The surface of SpoVG covered by this nanobody is made mostly of strands and their connecting loops, with a few helix residues alongside, and it mixes charged side chains with aromatic and aliphatic ones. The target is a septation regulator from Bacillota.

Target sequence: MDISVRIRKITREGAVKAIASVTIDEMFVIHDIKVIAGKTGDFVAMPSKKVPNGSYLDIVHPIHQEFRDIIFKAVMEEYEKAAGSSKTPVAM

Starting nanobody: QVQLVETGGGLVQAGGSLRLSCVASGGTFSNLALGWFRQAPGKERDFVAGIGRDSSQTYYQDSVKGRFTISRDNAKNTVYLQMNSLKPEDTAVYYCKADEFDLETDEWILDVWGRGTLVTVSS

Structure prediction before any mutation:
């Protein structure tokens, strides 16, 4: 199973540091994955919606935790590469 | 409003182990990112370990990697810090922290600390 990550946007302001897309096996893509900076560590959030009880429901997600870990690690690794080597993609 | 209460601190000899617990009340625990910080006398409060809303997203200060493990139990509204192979330099007040990120507004909307629990590691 092949995972590729594309950092679509890097921002220097606010808590959202990047927007990413993940492509699985060159056959399926997930957009709008967020890298969020936090005091307890940066984290990756899947596209989600808030449900009536106040919690979040991922609209699309890996079923098995091992695959979720693989995706999140891949997103963070690609974000760190892009952030270390690129300018902020502001509207210039 | 979220409140955090730490327990499990105490006196332990070097090489020993302790397990800290932090129970959250109020709010929606599954939305919280959680962490442990520590403050030795005369020093700034330092990050120790963090866990995201997804329990697989864990982070550790380099000096505690391999010795400390953060985990969470959403059914009990509790975050844990298992501390093994304790050293005198681990002596500090340990604070639980909770943050909530609003994925609709892309803003942090909650930032709370516990009162802390003292860990003393004797040589």
């Amino acid at each position: 199973m092949d995972i590729s990550v594309r950092i679509r946007k890097i921002t220097r302001e606010g808590a959202v540091k990047a927007i990413a897309s993940v492509t699985i096996d060159e056959m399926f893509v997930i957009h709008d994955i967020k890298v969020i900076a936090g005091k307890t560590g940066d984290f990756v959030a899947m596209p989600s919606k808030k449900v009536p009880n106040g919690s979040y429901l991922d609209i699309v997600h890996p079923i098995h935790q091992e695959f979720r870990d693989i995706i999140f690690k891949a997103v963070m690794e690609e974000y760190e590469k892009a952030a270390g080597s690129s300018k902020t993609p502001v509207a210039m | 409003q979220v409140q955090l209460v730490e327990t499990g601190g105490g006196l332990v000899q070097a090489g020993g182990s302790l397990r800290l617990s932090c129970v959250a009340s109020g709010g929606t625990f599954s939305n919280l990112a959680l962490g442990w910080f520590r403050q030795a006398p005369g020093k700034e409060r330092d990050f120790v370990a963090g866990i995201g809303r997804d329990s697989s997203q864990t982070y550790y200060q380099d000096s505690v990697k391999g010795r400390f493990t953060i985990s969470r139990d959403n059914a009990k509204n509790t975050v844990y810090l298992q501390m093994n192979s304790l050293k005198p330099e681990d002596t500090a007040v340990y604070y639980c922290k909770a943050d909530e990120f609003d994925l609709e507004t892309d803003e942090w909307i909650l930032d709370v600390w516990g009162r802390g629990t003292l860990v003393t590691v004797s040589s």

All structures and binding changes here are computed predictions, not laboratory measurements. Residues are numbered sequentially along each chain, without an antibody numbering scheme. Each mutant is made from and compared with the baseline, the best design so far.

Is E104R, in CDR3, likely to hurt the interaction with the target?

Result: Yes, predicted binding weakens, and the baseline stays. The binder's Glu104 rests against target Lys50, whereas the arginine mutant has no reliable pose. Repulsion between two positive side chains is a plausible cause.

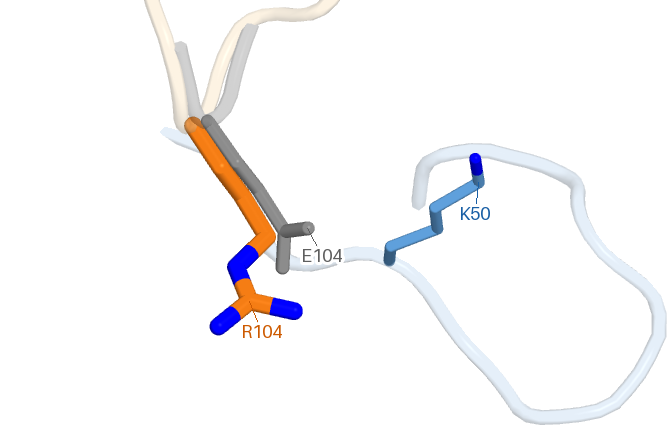
E104R beside target Lys50, with the old side chain in gray, the new one in orange and the target in blue. Throughout, dashed lines are the polar contacts of just the one model drawn; the text follows the consensus of the predictions, so the two can differ.

Would you keep the CDR3 mutant D106Y or drop it?

Result: Drop it; binding is predicted to suffer. The binder's Asp106 touches target Val16 and forms a salt bridge with target Lys34. Tyrosine cannot supply that charge, which may explain the loss, though the mutant cannot be placed with confidence.

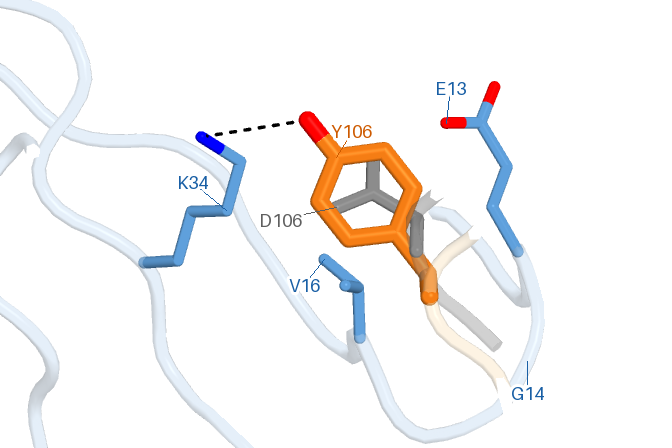
D106Y with target Glu13, Gly14, Val16 and Lys34.

In the model, does D99E in CDR3 tighten or loosen the complex?

Result: It tightens the modelled complex and joins the baseline. The binder's Asp99 only grazes target Lys39 and Thr40. Glu99 lies against both and against target Gly38, hydrogen bonding to the backbone of Lys39 and Thr40 and to the Thr40 side chain. One extra methylene apparently brings the same charged group within reach of this loop.

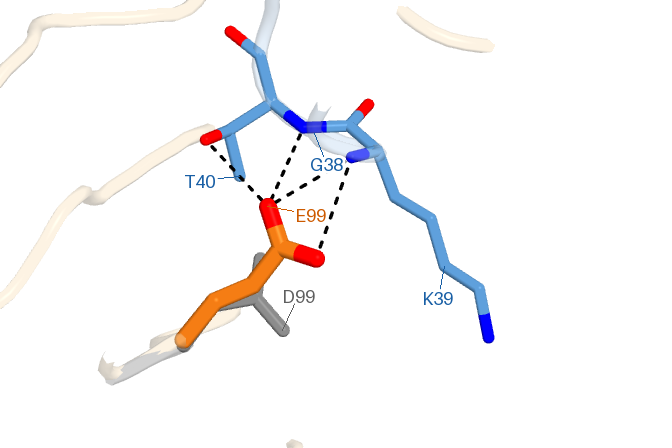
D99E with target Gly38, Lys39 and Thr40.

Could you tell me whether E104Q is likely to hurt the interaction?

Result: No, predicted binding stays about the same, and the baseline stands. Glutamine meets target Lys50 as glutamate does, suggesting that a negative charge is dispensable here. Elsewhere, binder Asp54 loses a hydrogen bond to target Gln65.

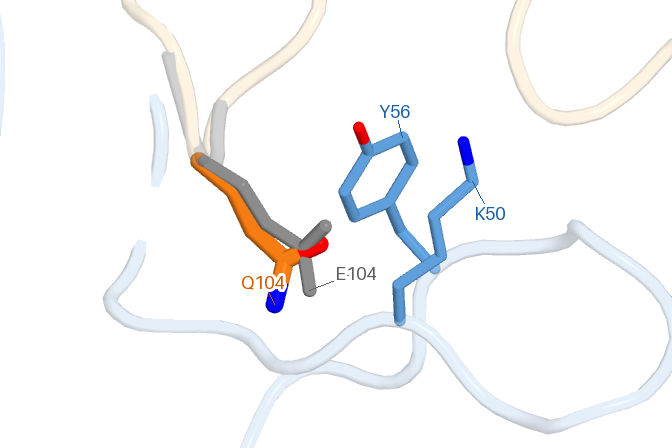
E104Q with target Lys50 and Tyr56.

Would you keep or drop R53W, in CDR2?

Result: Either way; predicted binding hardly shifts, so the baseline retains arginine. The substitution trades contact with target Tyr56 for contact with target Ile36 and Phe43. Binder Ala33 and Tyr59 also reach Phe43, while binder Glu99 loses its packing against target Thr40. These gains and losses may offset each other.

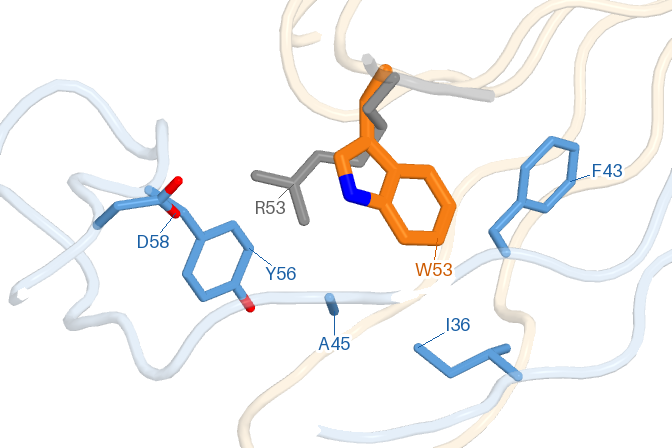
R53W with target Ile36, Phe43, Ala45, Tyr56 and Asp58.

Does D106F tighten or loosen the modelled complex?

Result: It loosens the modelled complex and is set aside. Phenylalanine lies against target Val16 and Lys34 but forms no salt bridge, and binder Phe47 gains a contact with target Ala91. As with tyrosine, an aromatic ring seems a poor exchange for the charge pair.

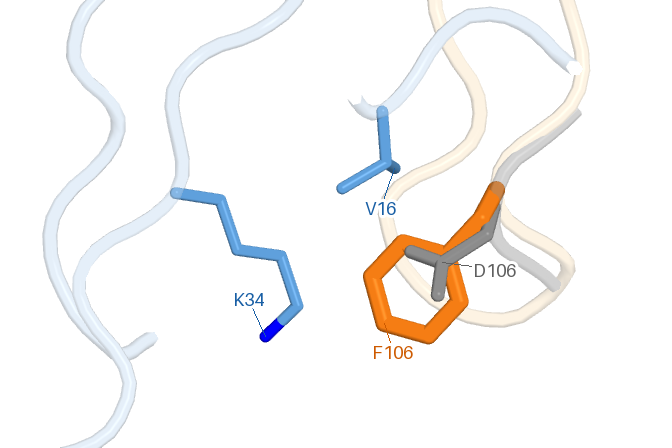
D106F with target Val16 and Lys34.

Are T28I, Y59K and E104Q together likely to hurt the interaction?

Result: No, they are predicted to help, and all three enter the baseline. In CDR1, Ile28 keeps threonine's contact with target Ser55 and adds target Gly54. In CDR2, Tyr59 has no consistent target contact by this stage, and Lys59 only brushes target Gly41. Binder position 104 still meets target Lys50. The added packing may contribute, but no single substitution can take the credit, and E104Q alone makes little difference.

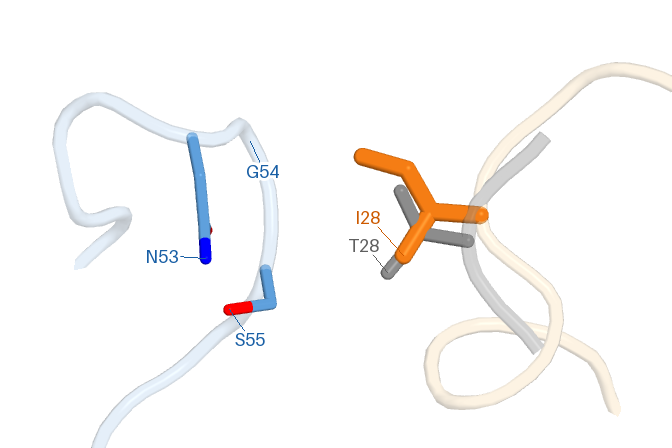
T28I with target Asn53, Gly54 and Ser55.

Would you keep the CDR2 mutant G50V or drop it?

Result: Drop it; predicted binding suffers greatly. Valine presses against target Thr40, which glycine scarcely reaches, and binder Phe37 also gains contact there. Binder Lys97 loses its packing against target Lys39 and Thr40, while binder Arg53 leaves target Tyr56 and forms a salt bridge with target Asp58. The added bulk may disturb how the target loop sits against the nanobody.

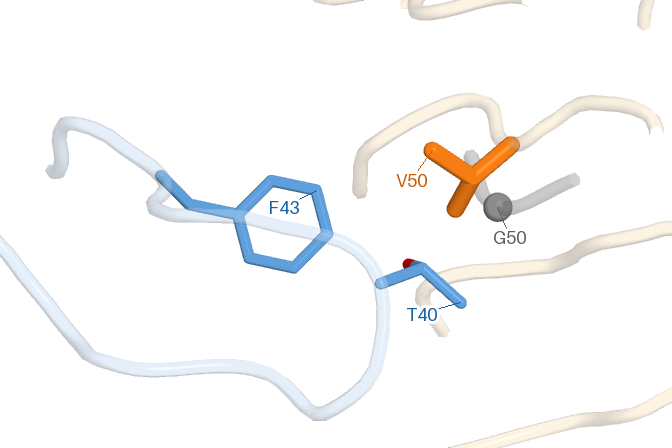
G50V with target Thr40 and Phe43.

In the model, does L103T in CDR3 tighten or loosen the complex?

Result: Neither; predicted binding is about the same, and leucine stays. The binder's Leu103 makes backbone hydrogen bonds to target Lys34 and Tyr56. Threonine loses these but still lies against Tyr56 and hydrogen bonds to target Ser48, perhaps an even trade. Binder Asp54 also gains packing against target Arg68, while binder Phe101 loses contact with target Val16.

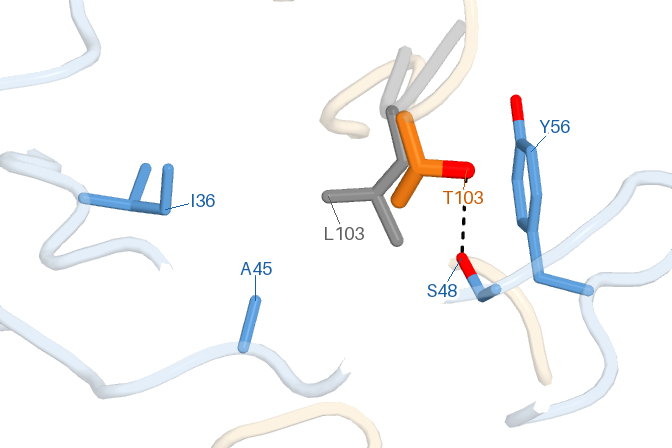
L103T with target Ile36, Ala45, Ser48 and Tyr56.

Is the combination of I28Y, R53L and D102T likely to hurt the interaction?

Result: Yes, predicted binding falls sharply, and none is kept. In the baseline, Ile28 touches target Gly54 and Ser55, Arg53 rests against target Tyr56, and Asp102 hydrogen bonds to that same tyrosine. The mutant has no dependable pose. Changing two partners of Tyr56 at once may be costly, but the three effects cannot be separated.

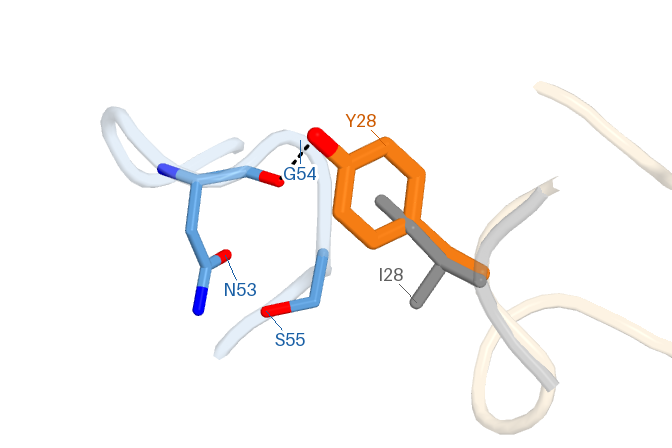
I28Y with target Asn53, Gly54 and Ser55.

Would you keep or drop I28H?

Result: Either way; predicted binding barely moves, and isoleucine remains. Histidine keeps the contact with target Gly54 and exchanges target Ser55 for Asn53, to whose backbone it hydrogen bonds. Binder Ala33 also reaches target Phe43. This stretch of the target seems to accept a polar or a nonpolar neighbor.

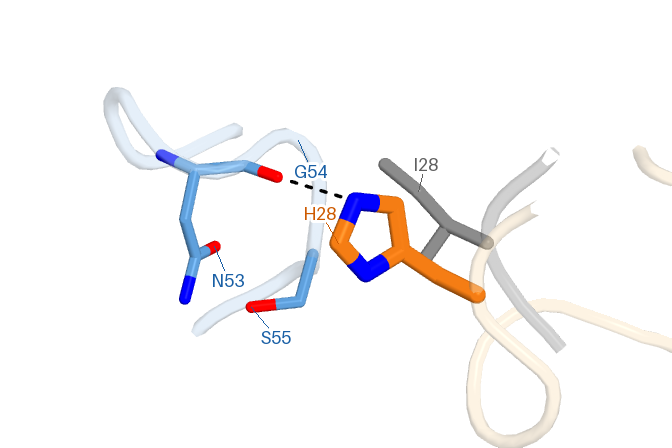
I28H with target Asn53, Gly54 and Ser55.

Does L34F, in CDR1, tighten or loosen the modelled complex?

Result: Neither; the modelled complex is about as tight as before, so the baseline stands. Both side chains only skim target Thr40, which may be why the larger ring adds nothing. Binder Arg53 loses contact with target Tyr56 at no evident cost.

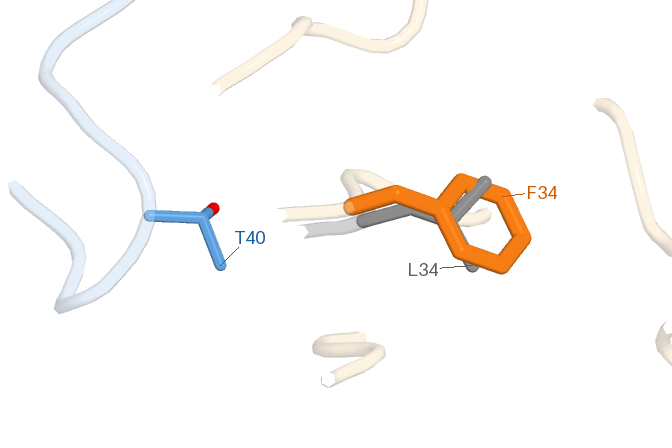
L34F with target Thr40.

Could you tell me whether Q104D is likely to hurt the interaction?

Result: No, binding is expected to stay about the same, and glutamine is retained. The shorter aspartate gives up packing against target Lys50, only grazing it and target Tyr56. Meanwhile, binder Asp102 forms a salt bridge with Lys50, which may compensate.

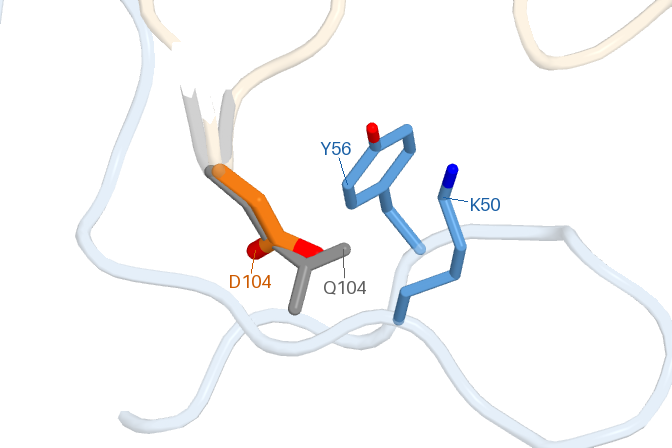
Q104D with target Lys50 and Tyr56.

Would you keep or drop a mutant carrying N31M, L34N and D106M?

Result: Drop it; predicted binding suffers severely. In the baseline, Asn31 hydrogen bonds to the backbone of target Gly54 and touches target Tyr56, Leu34 skims target Thr40, and Asp106 meets target Val16 and pairs with target Lys34. The mutant cannot be placed reliably. Losing the salt bridge would fit the other results at position 106, but either CDR1 substitution could share the blame.

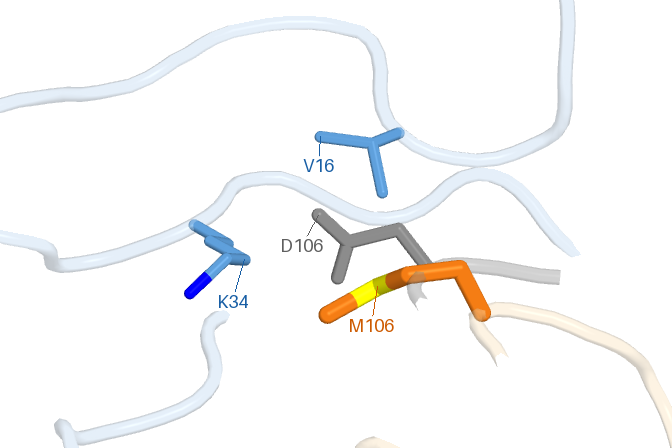
D106M with target Val16 and Lys34.

On the current baseline, does R53W tighten or loosen the modelled complex?

Result: It tightens the modelled complex and is carried forward. The side chain again exchanges target Tyr56 for target Ile36 and Phe43, a hydrophobic patch that plausibly suits an indole ring. Binder Ala33 gains contact with Phe43, and binder Trp108 loses contact with target Ala15.

The same substitution is neutral before T28I, Y59K and E104Q are added. Tryptophan's own contacts are alike in both cases and do not explain the difference, though it may matter that binder Glu99 now keeps its packing against target Thr40.

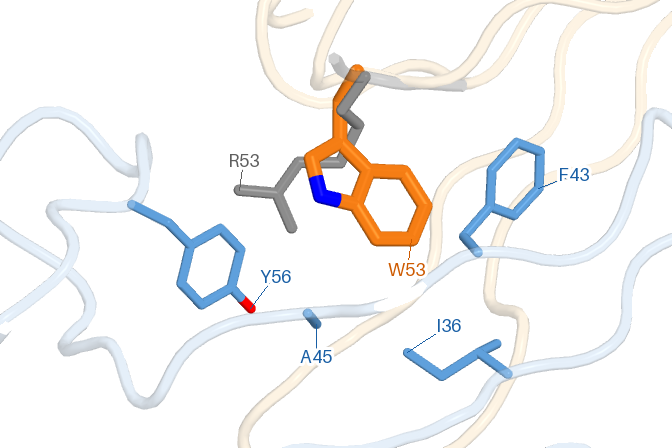
R53W with target Ile36, Phe43, Ala45 and Tyr56.

Is F101W, in CDR3, likely to hurt the interaction?

Result: Yes, the predicted loss is large, and phenylalanine stays. The binder's Phe101 nestles against target Ala15, Val16 and Ile36. Tryptophan may be too bulky for this nonpolar spot, but there is no trustworthy pose of the mutant to confirm it.

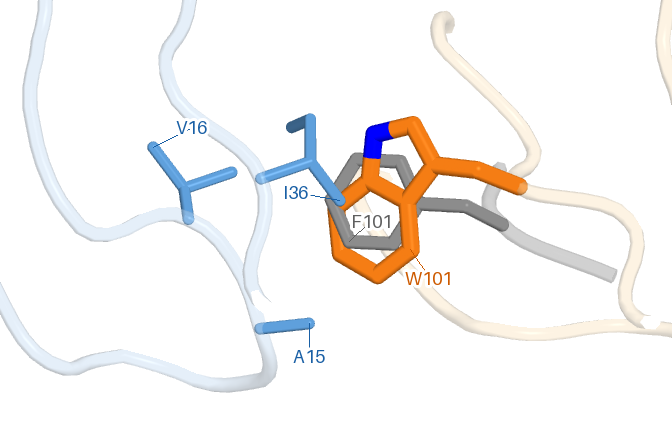
F101W with target Ala15, Val16 and Ile36.

Would you keep the CDR1 mutant A33V or drop it?

Result: Either way; predicted binding is little changed, and alanine stays. Both side chains touch target Phe43, so valine finds no new partner. Binder Phe37 gains packing against target Thr40 as binder Glu99 loses it. Hydrogen bonds from binder Asp102 to target Tyr56 and from binder Leu103 to target Lys34 also disappear. The contacts do not explain why this costs so little.

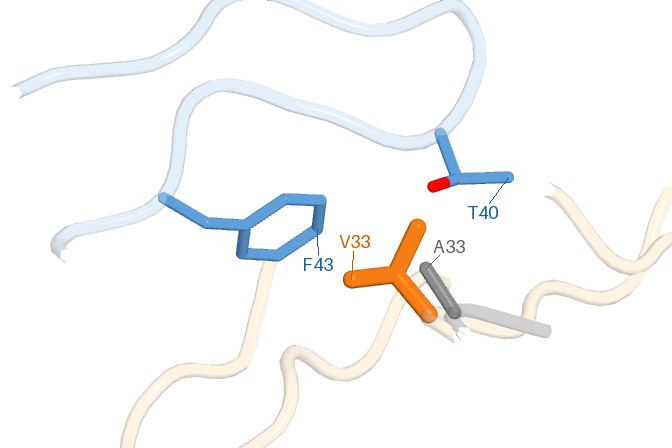
A33V with target Thr40 and Phe43.

In the model, does E99D tighten or loosen the complex?

Result: It loosens the modelled complex greatly, and glutamate is retained. The binder's Glu99 lies along target Gly38, Lys39 and Thr40 and hydrogen bonds to the latter two. With aspartate restored, no convincing pose emerges. Since the charge is unchanged, the reversal supports the idea that reach matters here.

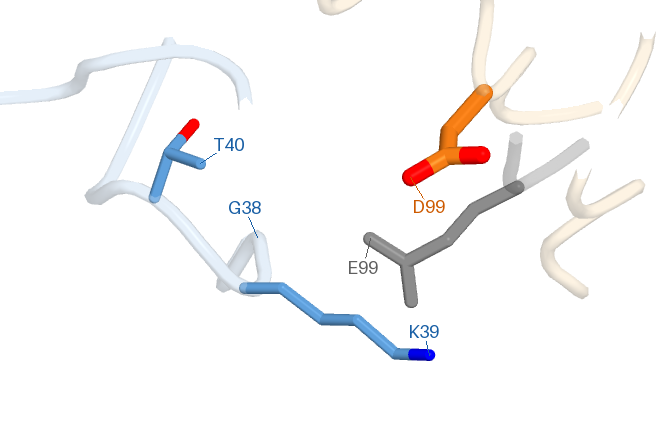
E99D with target Gly38, Lys39 and Thr40.

The best design overall carries T28I, R53W, Y59K, D99E and E104Q. It is predicted to bind far better than the starting nanobody, and its interface is modelled with confidence.

Final nanobody: QVQLVETGGGLVQAGGSLRLSCVASGGIFSNLALGWFRQAPGKERDFVAGIGWDSSQTKYQDSVKGRFTISRDNAKNTVYLQMNSLKPEDTAVYYCKAEEFDLQTDEWILDVWGRGTLVTVSS

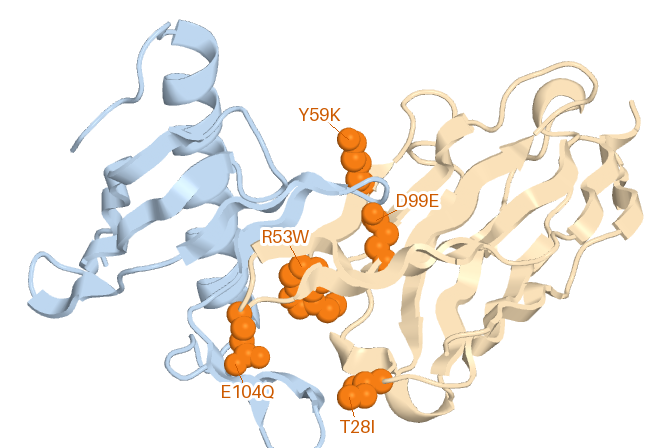
The whole final complex, with the target in pale blue, the binder in pale orange and the side chains that differ from the start as orange spheres.

What does this target want from a binder?

The predictions favor an interface carried largely by CDR3. They call for glutamate at binder position 99, long enough to hydrogen bond to target Lys39 and Thr40; phenylalanine at 101, against target Ala15, Val16 and Ile36; and aspartate at 106, paired with target Lys34. In CDR2, they favor tryptophan at 53 over target Ile36 and Phe43, although its benefit appears only with Ile28, Lys59 and Gln104 also in the binder.

Other modelled contacts are never tested by substitution. Binder Trp108 and Gln57 both lie against target Phe43 and hydrogen bond to the target backbone, while binder Asp54 and Asp111 form salt bridges with target Arg68 and Lys39, respectively.

The models leave some freedom in the binder: isoleucine or histidine at 28, alanine or valine at 33, leucine or phenylalanine at 34, leucine or threonine at 103, and glutamine or an acidic residue at 104. They argue against shortening Glu99, replacing Asp106 with a bulky uncharged residue, enlarging Gly50 or Phe101, and placing arginine at 104 beside target Lys50.